User: The target is an HTH tetR-type domain-containing protein from bacteria.

Target sequence: MGRPSRAPQRRAELVAVARRAVVERGVLNLRLRDIAEGAGMSSGSVLYYFPTLVDLLQEVQREAVERFCADREQAASARSDPRARLLAMIRSGLPSGPEDELCVLLYELGTIARRDPAYAARHIALFERQVRIYAGILEAGVATGVFELTAEALTVARNLVTLEDGYGLHLTLAVPVMDTGTAESLILSYARTATRCDLEELS

Starting nanobody, numbered sequentially: QVQLQESGGGLVQAGGSLRLSCAASGNVDSILFMGWYRQAPGKEREFVAGIIGDSTLYADSVKGRFTISRDNAKNTVYLQMNSLKPEDTAVYYCAAQGENDIFGYWGQGTQVTVSS

Computed backbone of the complex, before any changes:
């Protein structure tokens, strides 16, 4: 007798186990056996649902990208003032420290993008989504007179995402002179110059 | 690296049989799992059958009709498909996975068409 299919539930359980395994072990040290043991399944049963580990990690990436973007959009949408929205975006884009699980996931999984076109496409989509959010905030600030941009909104937005990615990497790798406050301050210094706006009234 | 070469697809009448082959080459000692997946038009890719170690695993939809087997001397897995139904129509893909490599390997796929 066959059981009714529980494939969506089983797949979600495997994604959760894989997420934790990436955080704990990193992509380089990940083993099929670790996923199977964490899920209480045989290795063959894992591959029943996901033909390769990289297919399973693709779902981990999709989930991580969506959560990262959703959290940032929520933080920014809680404010109406373009200045406050810009500050919320900048703060939401940085890891809380080297052990920030979501950021560890995003950087660990990013290494796959060099070898897998689907991962590369999702990374590109993440980059463009972040740029669009920043550009929208910057354009609203120009329209309401609070920002005077030194370059096109897209250029400023791309630089902001790039700074986040660079400083986020240093934070995740625990570079000693780089903490969250320092990274935020350096990005804000760029943002103030690029928008000709004093963003300091919000602490 | 591992390369997979599939063969054996084609057109068959309902109730008929086909045997698919997937030959592995390259660093074949690294392979832990080999198996078959299929994708019908407009549907997601789904698992069909697999071998890992001495164990076999089958999707419920093919149990009793399909048999997976392996020839270790040739590094080849076979999928014997009996009692074929029109709903078995799909592109069949061979896949392989190693223990220590997060990247798996895929064949190019072979079309199986079951006419009513």
């Amino acid at each position: 007798m066959g059981r009714p299919s529980r494939a969506p539930q089983r797949r979600a359980e495997l994604v959760a186990v894989a997420r934790r395994a990436v955080v704990e072990r990193g992509v380089l040290n990940l083993r099929l056996r670790d996923i199977a043991e964490g899920a209480g399944m045989s290795s063959g049963s894992v591959l029943y649902y996901f033909p390769t580990l990289v297919d399973l990690l693709q779902e981990v990436q999709r989930e991580a990208v969506e959560r990262f973007c959703a959290d940032r959009e929520q933080a920014a949408s809680a404010r109406s003032d373009p200045r406050a929205r810009l500050l919320a975006m900048i703060r939401s884009g940085l890891p809380s420290g080297p052990e920030d699980e979501l950021c560890v996931l995003l950087y660990e999984l990013g290494t796959i993008a060099r070898r897998d076109p689907a991962y590369a496409a999702r990374h590109i989509a993440l980059f463009e989504r972040q740029v669009r959010i920043y550009a929208g905030i910057l354009e609203a600030g120009v329209a309401t007179g609070v920002f005077e941009l030194t370059a096109e909104a897209l250029t400023v937005a791309r630089n902001l995402v790039t700074l986040e990615d660079g400083y986020g990497l240093h934070l995740t790798l625990a570079v000693p002179v780089m903490d969250t406050g320092t990274a935020e301050s350096l990005i804000l210094s760029y943002a103030r110059t690029a928008t000709r706006c004093d963003l300091e009234e919000l602490s | 690296q591992v390369q997979l070469q599939e063969s054996g697809g084609g057109l068959v009448q309902a109730g008929g049989s086909l045997r698919l082959s997937c030959a592995a080459s390259g660093n074949v000692d690294s392979i832990l799992f080999m198996g078959w997946y299929r994708q019908a038009p407009g549907k997601e890719r789904e698992f069909v059958a697999g071998i890992i170690g001495d164990s076999t695993l089958y999707a419920d939809s093919v149990k009793g009709r399909f048999t997976i087997s392996r020839d270790n001397a040739k590094n080849t897995v076979y999928l014997q498909m009996n009692s074929l139904k029109p709903e078995d129509t799909a592109v069949y893909y061979c896949a392989a996975q190693g223990e220590n490599d997060i990247f798996g390997y895929w064949g190019q796929g072979t079309q199986v068409t079951v006419s009513s």

All structures and outcomes here come from computer modelling and have not been tested experimentally.

What does L32G/L57I/E99D do to the binder?

Model: Predicted affinity stays about level. These mutations touch CDR1, CDR2 and CDR3 respectively, but neither version settles into a reliable position on the target, so there are no contacts to compare. The starting design remains the baseline.

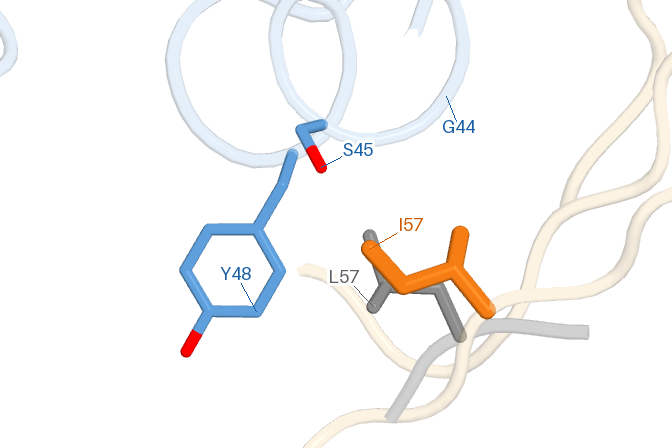
L57I near target G44, S45 and Y48, with the old side chain gray, the new one orange and target residues blue. Only one of the repeated predictions is pictured each time, with dashes for its possible hydrogen bonds; only those that persist from model to model count as bonds in the text.

User: And L32D/G98L/E99D?

Model: Again, predicted affinity hardly moves. An acid in CDR1, with a leucine and a shorter acid in CDR3, still leaves the binding position unresolved.

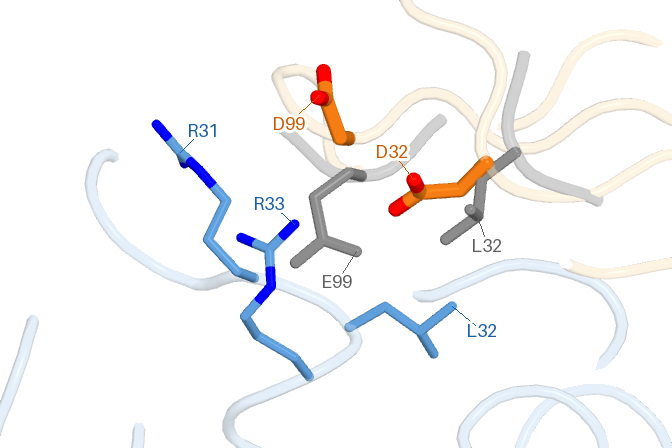
E99D and L32D near target R31, L32 and R33.

User: What about A95Q, at the base of CDR3?

Model: There is no real change in predicted affinity. The longer, polar side chain does not produce a dependable complex either.

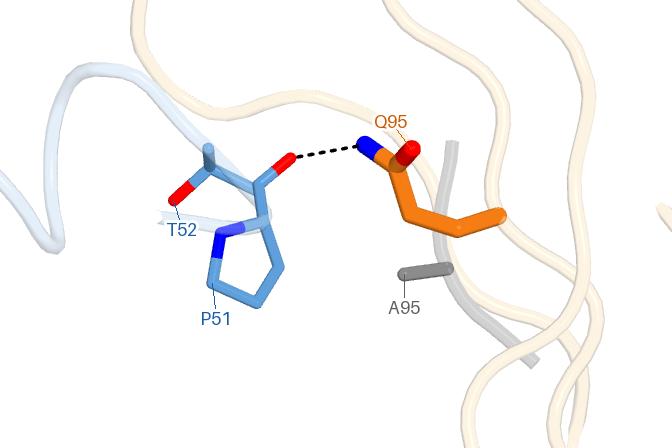
A95Q near target P51 and T52.

User: How does N100T/I102L/F103L in CDR3 fare?

Model: Predicted affinity rises sharply, and this becomes the baseline. A defined interface appears: binder L102 nestles against target V27, L30, L53 and L57, while binder L103 rests on target V54 and R115. Binder T100 only grazes target R31 and R33. The leucines plausibly anchor the loop by burying nonpolar surface, though no mutation can take the credit alone.

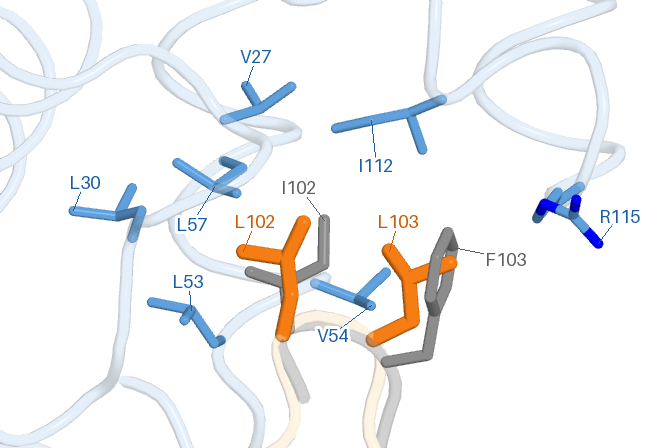
I102L and F103L with target V27, L30, L53, V54, L57, I112 and R115.

User: From there, what happens with F33S/Q97F/E99R?

Model: Predicted affinity falls steeply, and the placement becomes uncertain. In the baseline, binder F33 in CDR1 lies against target P51 and T52. In CDR3, Q97 contacts target L47 and T52 and hydrogen-bonds to the L53 backbone, while E99 bonds to target S43 and pairs backbones with target L32. Removing a ring and an amide while reversing a charge could disturb any of these.

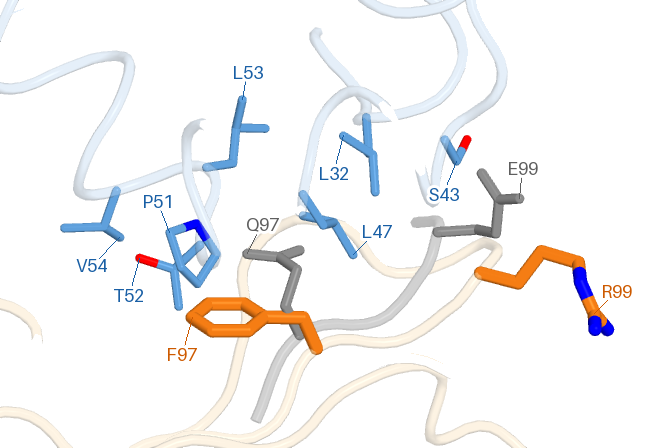
Q97F and E99R, overlaid on the earlier pose, with target L32, S43, L47, P51, T52, L53 and V54.

User: What does L57K in CDR2 do alone?

Model: It raises predicted affinity and joins the baseline. The leucine leaned on target Y48, whereas the lysine hydrogen-bonds to that residue's backbone. Binder Q97 also gains packing against target L53. These gains seem to outweigh the lysine's proximity to target R11, another positive charge.

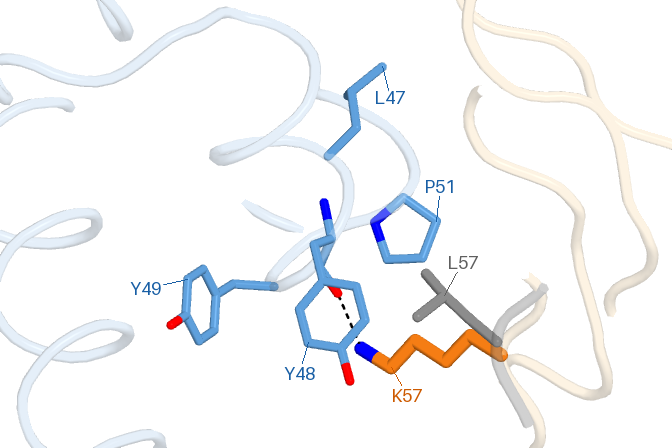
L57K with target L47, Y48, Y49 and P51.

User: And F33E?

Model: A large fall in predicted affinity follows. The glutamate still meets target P51 but loses T52. A flexible, charged side chain is probably a poor substitute for an aromatic face against a proline ring.

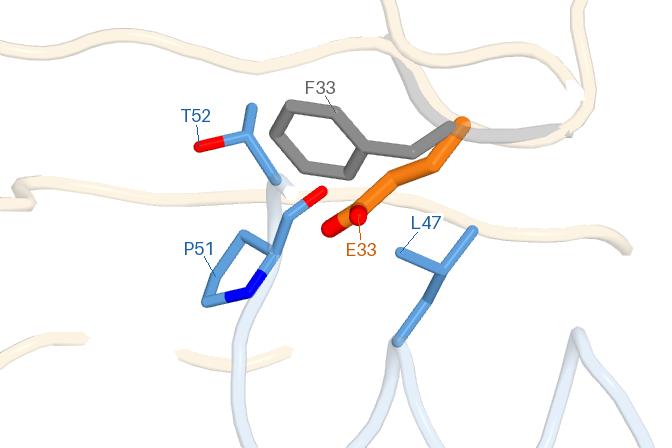
F33E with target L47, P51 and T52.

User: How about F33L/I52T/T100I?

Model: Predicted affinity falls a long way, with no trustworthy binding position left. Leucine replaces the ring over target P51 and T52, and a smaller, polar threonine replaces the CDR2 isoleucine touching target L47. Binder T100 only brushed target R31. Poorer nonpolar packing is a possible cause.

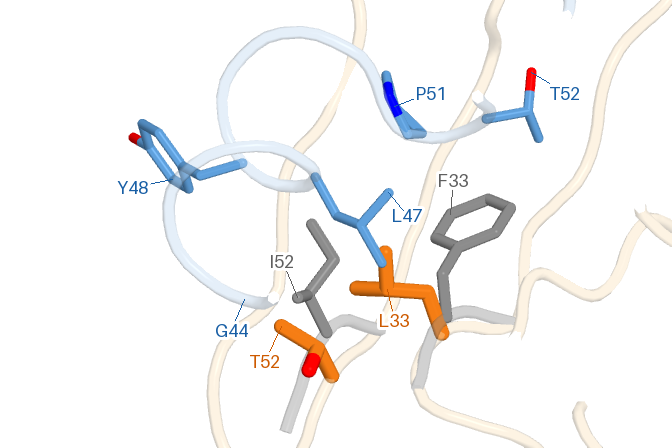
F33L and I52T, overlaid on the earlier pose, with target G44, L47, Y48, P51 and T52.

User: What comes of F33Y/G98R/E99S?

Model: Here too predicted affinity falls heavily, and the complex is unresolved. Tyrosine keeps the ring at binder position 33, but serine may be too short to reach target S43 as E99 did. Arginine also adds bulk and charge where binder G98 skimmed target L32. These effects cannot be separated.

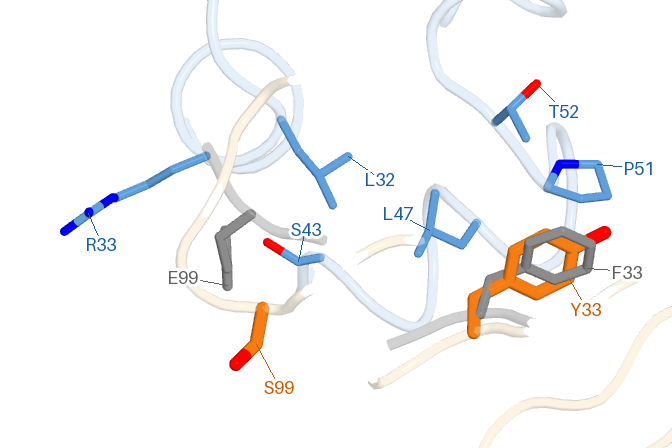
F33Y and E99S, overlaid on the earlier pose, with target L32, R33, S43, L47, P51 and T52.

User: And L32I/I52K/L103F?

Model: Predicted affinity falls sharply, leaving no reliable pose. Binder L32 and I52 both pressed on target L47, and L103 fitted against target V54, I112 and R115. Altered branching, a charge beside a leucine or the restored phenylalanine's bulk could each spoil that fit.

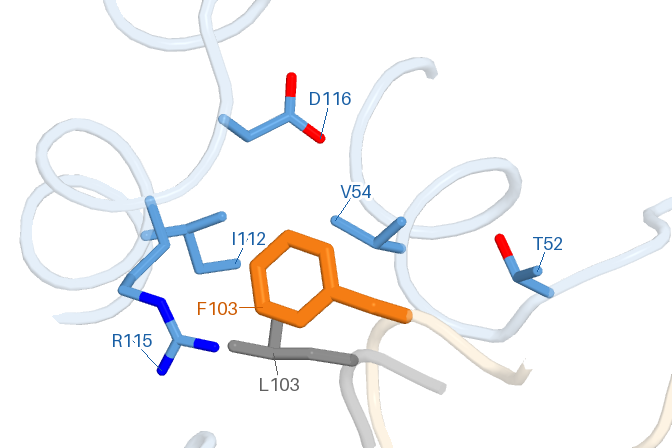
L103F with target T52, V54, I112, R115 and D116.

User: What does L32M/F33W/I52T give?

Model: It gives a large fall in predicted affinity. Binder M32 trades target L47 for L32 and S43, W33 covers target L47 as well as P51 and T52, and binder T52 leaves target L47, just grazing G44. Binder K57, E99 and T100 gain packing, but the framework suffers: Y37 loses its hydrogen bond and packing with target T52, and E44 its salt bridge to target R122. The larger side chains may shift the whole nanobody.

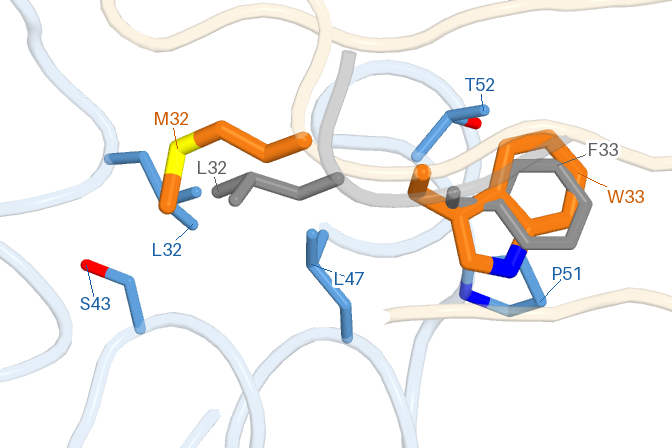
F33W and L32M with target L32, S43, L47, P51 and T52.

User: What about M34I/G98D/L102I?

Model: Predicted affinity rises, and all three mutations carry forward, although the contacts do not explain why. Binder position 34 in CDR1 has no stable target contact either way, and D98 skims target L32 as glycine did. The restored I102 meets target V27, L30, L53 and L57 just as leucine did, so the earlier jump probably did not require leucine there.

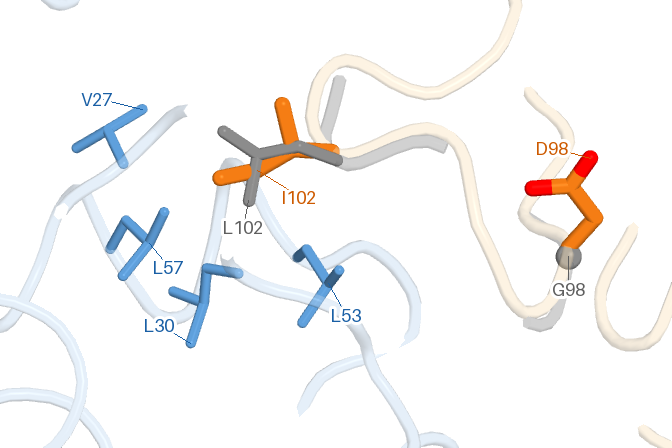
L102I and G98D with target V27, L30, L53 and L57.

User: How does L32F compare with that baseline?

Model: Predicted affinity falls. The ring keeps target L47 and also reaches target L32 and S43. Binder E99 loses its hydrogen bond to target S43, gaining packing and a salt bridge with target R33 instead. The ring may displace the glutamate, and the added contacts apparently do not compensate.

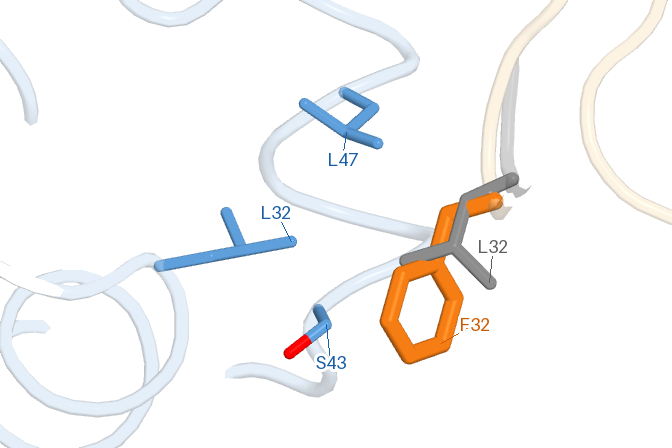
L32F with target L32, S43 and L47.

User: And F33Q/A95L/D98N?

Model: The fall in predicted affinity is large. Binder Q33 touches target P51 and bonds to its backbone but gives up T52, which binder L95 now contacts. Binder N98 loses the light touch on target L32, and I102 slips off target V27. Losing the ring is a likely contributor, given F33E.

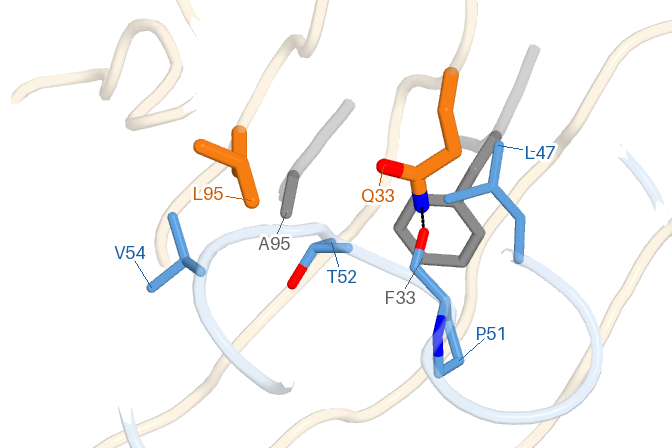
F33Q and A95L with target L47, P51, T52 and V54.

User: What happens with Q97L/E99V/L103P?

Model: Predicted affinity falls drastically, and the placement is no longer dependable. Leucine and valine lack the polar groups with which binder Q97 and E99 can hydrogen-bond to target L53 and S43. Proline constrains the loop and offers less reach toward target V54, I112 and R115. Any of these could matter.

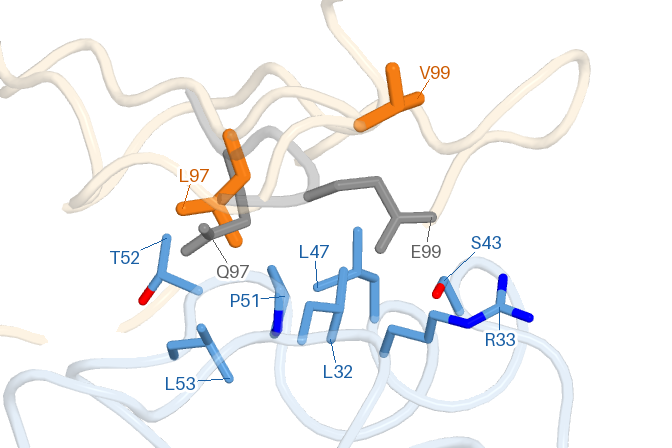
Q97L and E99V, overlaid on the earlier pose, with target L32, R33, S43, L47, P51, T52 and L53.

User: How about E99P/T100V/I102L?

Model: Predicted affinity falls markedly. Binder P99 only brushes target R31, L32 and R33, losing the hydrogen bonds to L32 and S43. Binder V100 loosens the contact with target R31, and L102 loses target L30. Since an earlier baseline accommodates L102, proline is the stronger suspect: it has neither a backbone NH nor a polar side chain.

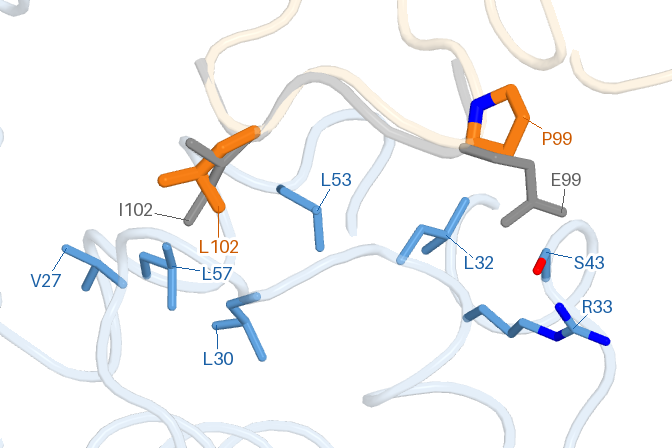
I102L and E99P with target V27, L30, L32, R33, S43, L53 and L57.

User: And L32P?

Model: It lowers predicted affinity. Proline keeps target L47 and adds target L32, but binder I102 loses target V27. As with L32F, a local gain comes with a disturbance in CDR3, suggesting that leucine lets the two loops sit well together.

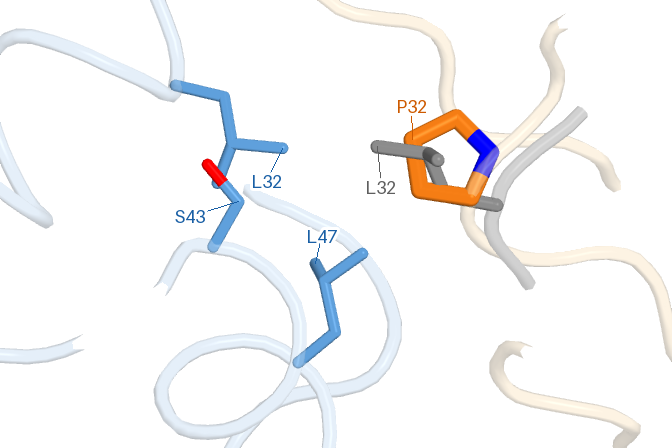
L32P with target L32, S43 and L47.

User: Which design comes out best, and what does this target want?

Model: The best carries M34I/L57K/G98D/N100T/F103L, with a confidently modelled interface and predicted affinity far above the start.

Final sequence: QVQLQESGGGLVQAGGSLRLSCAASGNVDSILFIGWYRQAPGKEREFVAGIIGDSTKYADSVKGRFTISRDNAKNTVYLQMNSLKPEDTAVYYCAAQDETDILGYWGQGTQVTVSS

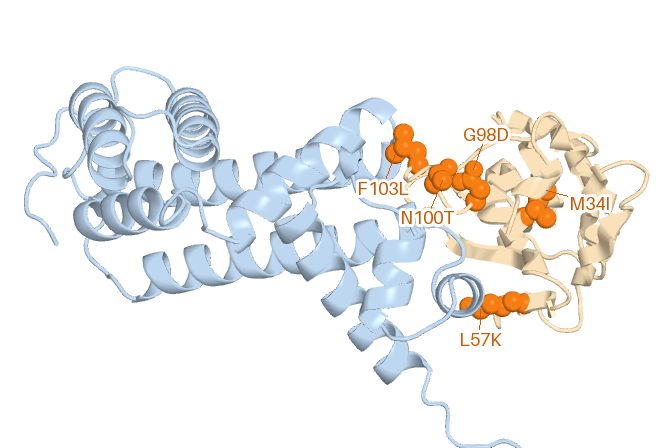
The final complex, with the target pale blue, the binder pale orange and side chains that differ from the start as orange spheres.

The predictions favor aliphatic anchors in CDR3: isoleucine or leucine at 102 against target V27, L30, L53 and L57, and leucine at 103 against target V54, I112 and R115. Binder Q97 and E99 supply hydrogen bonds to target L53, L32 and S43, and T100 rests on target R31, though these positions are only tested in combinations.

In the other loops, they favor F33 over target P51 and T52, nonpolar L32 and I52 against target L47, and K57 bonding to the target Y48 backbone. The unmutated framework also takes part: Y37 hydrogen-bonds to target T52 and D55, F47 meets target P51, and E44 and R45 form salt bridges with target R122 and D116 respectively.

The clearest things to avoid are an acid at binder position 33 and phenylalanine or proline at 32. With less certainty, the predictions also disfavor other replacements of F33, polar residues at 52, and removing the hydrogen-bonding groups at 97 and 99. Extra local contacts are a poor guide when they cost interactions elsewhere.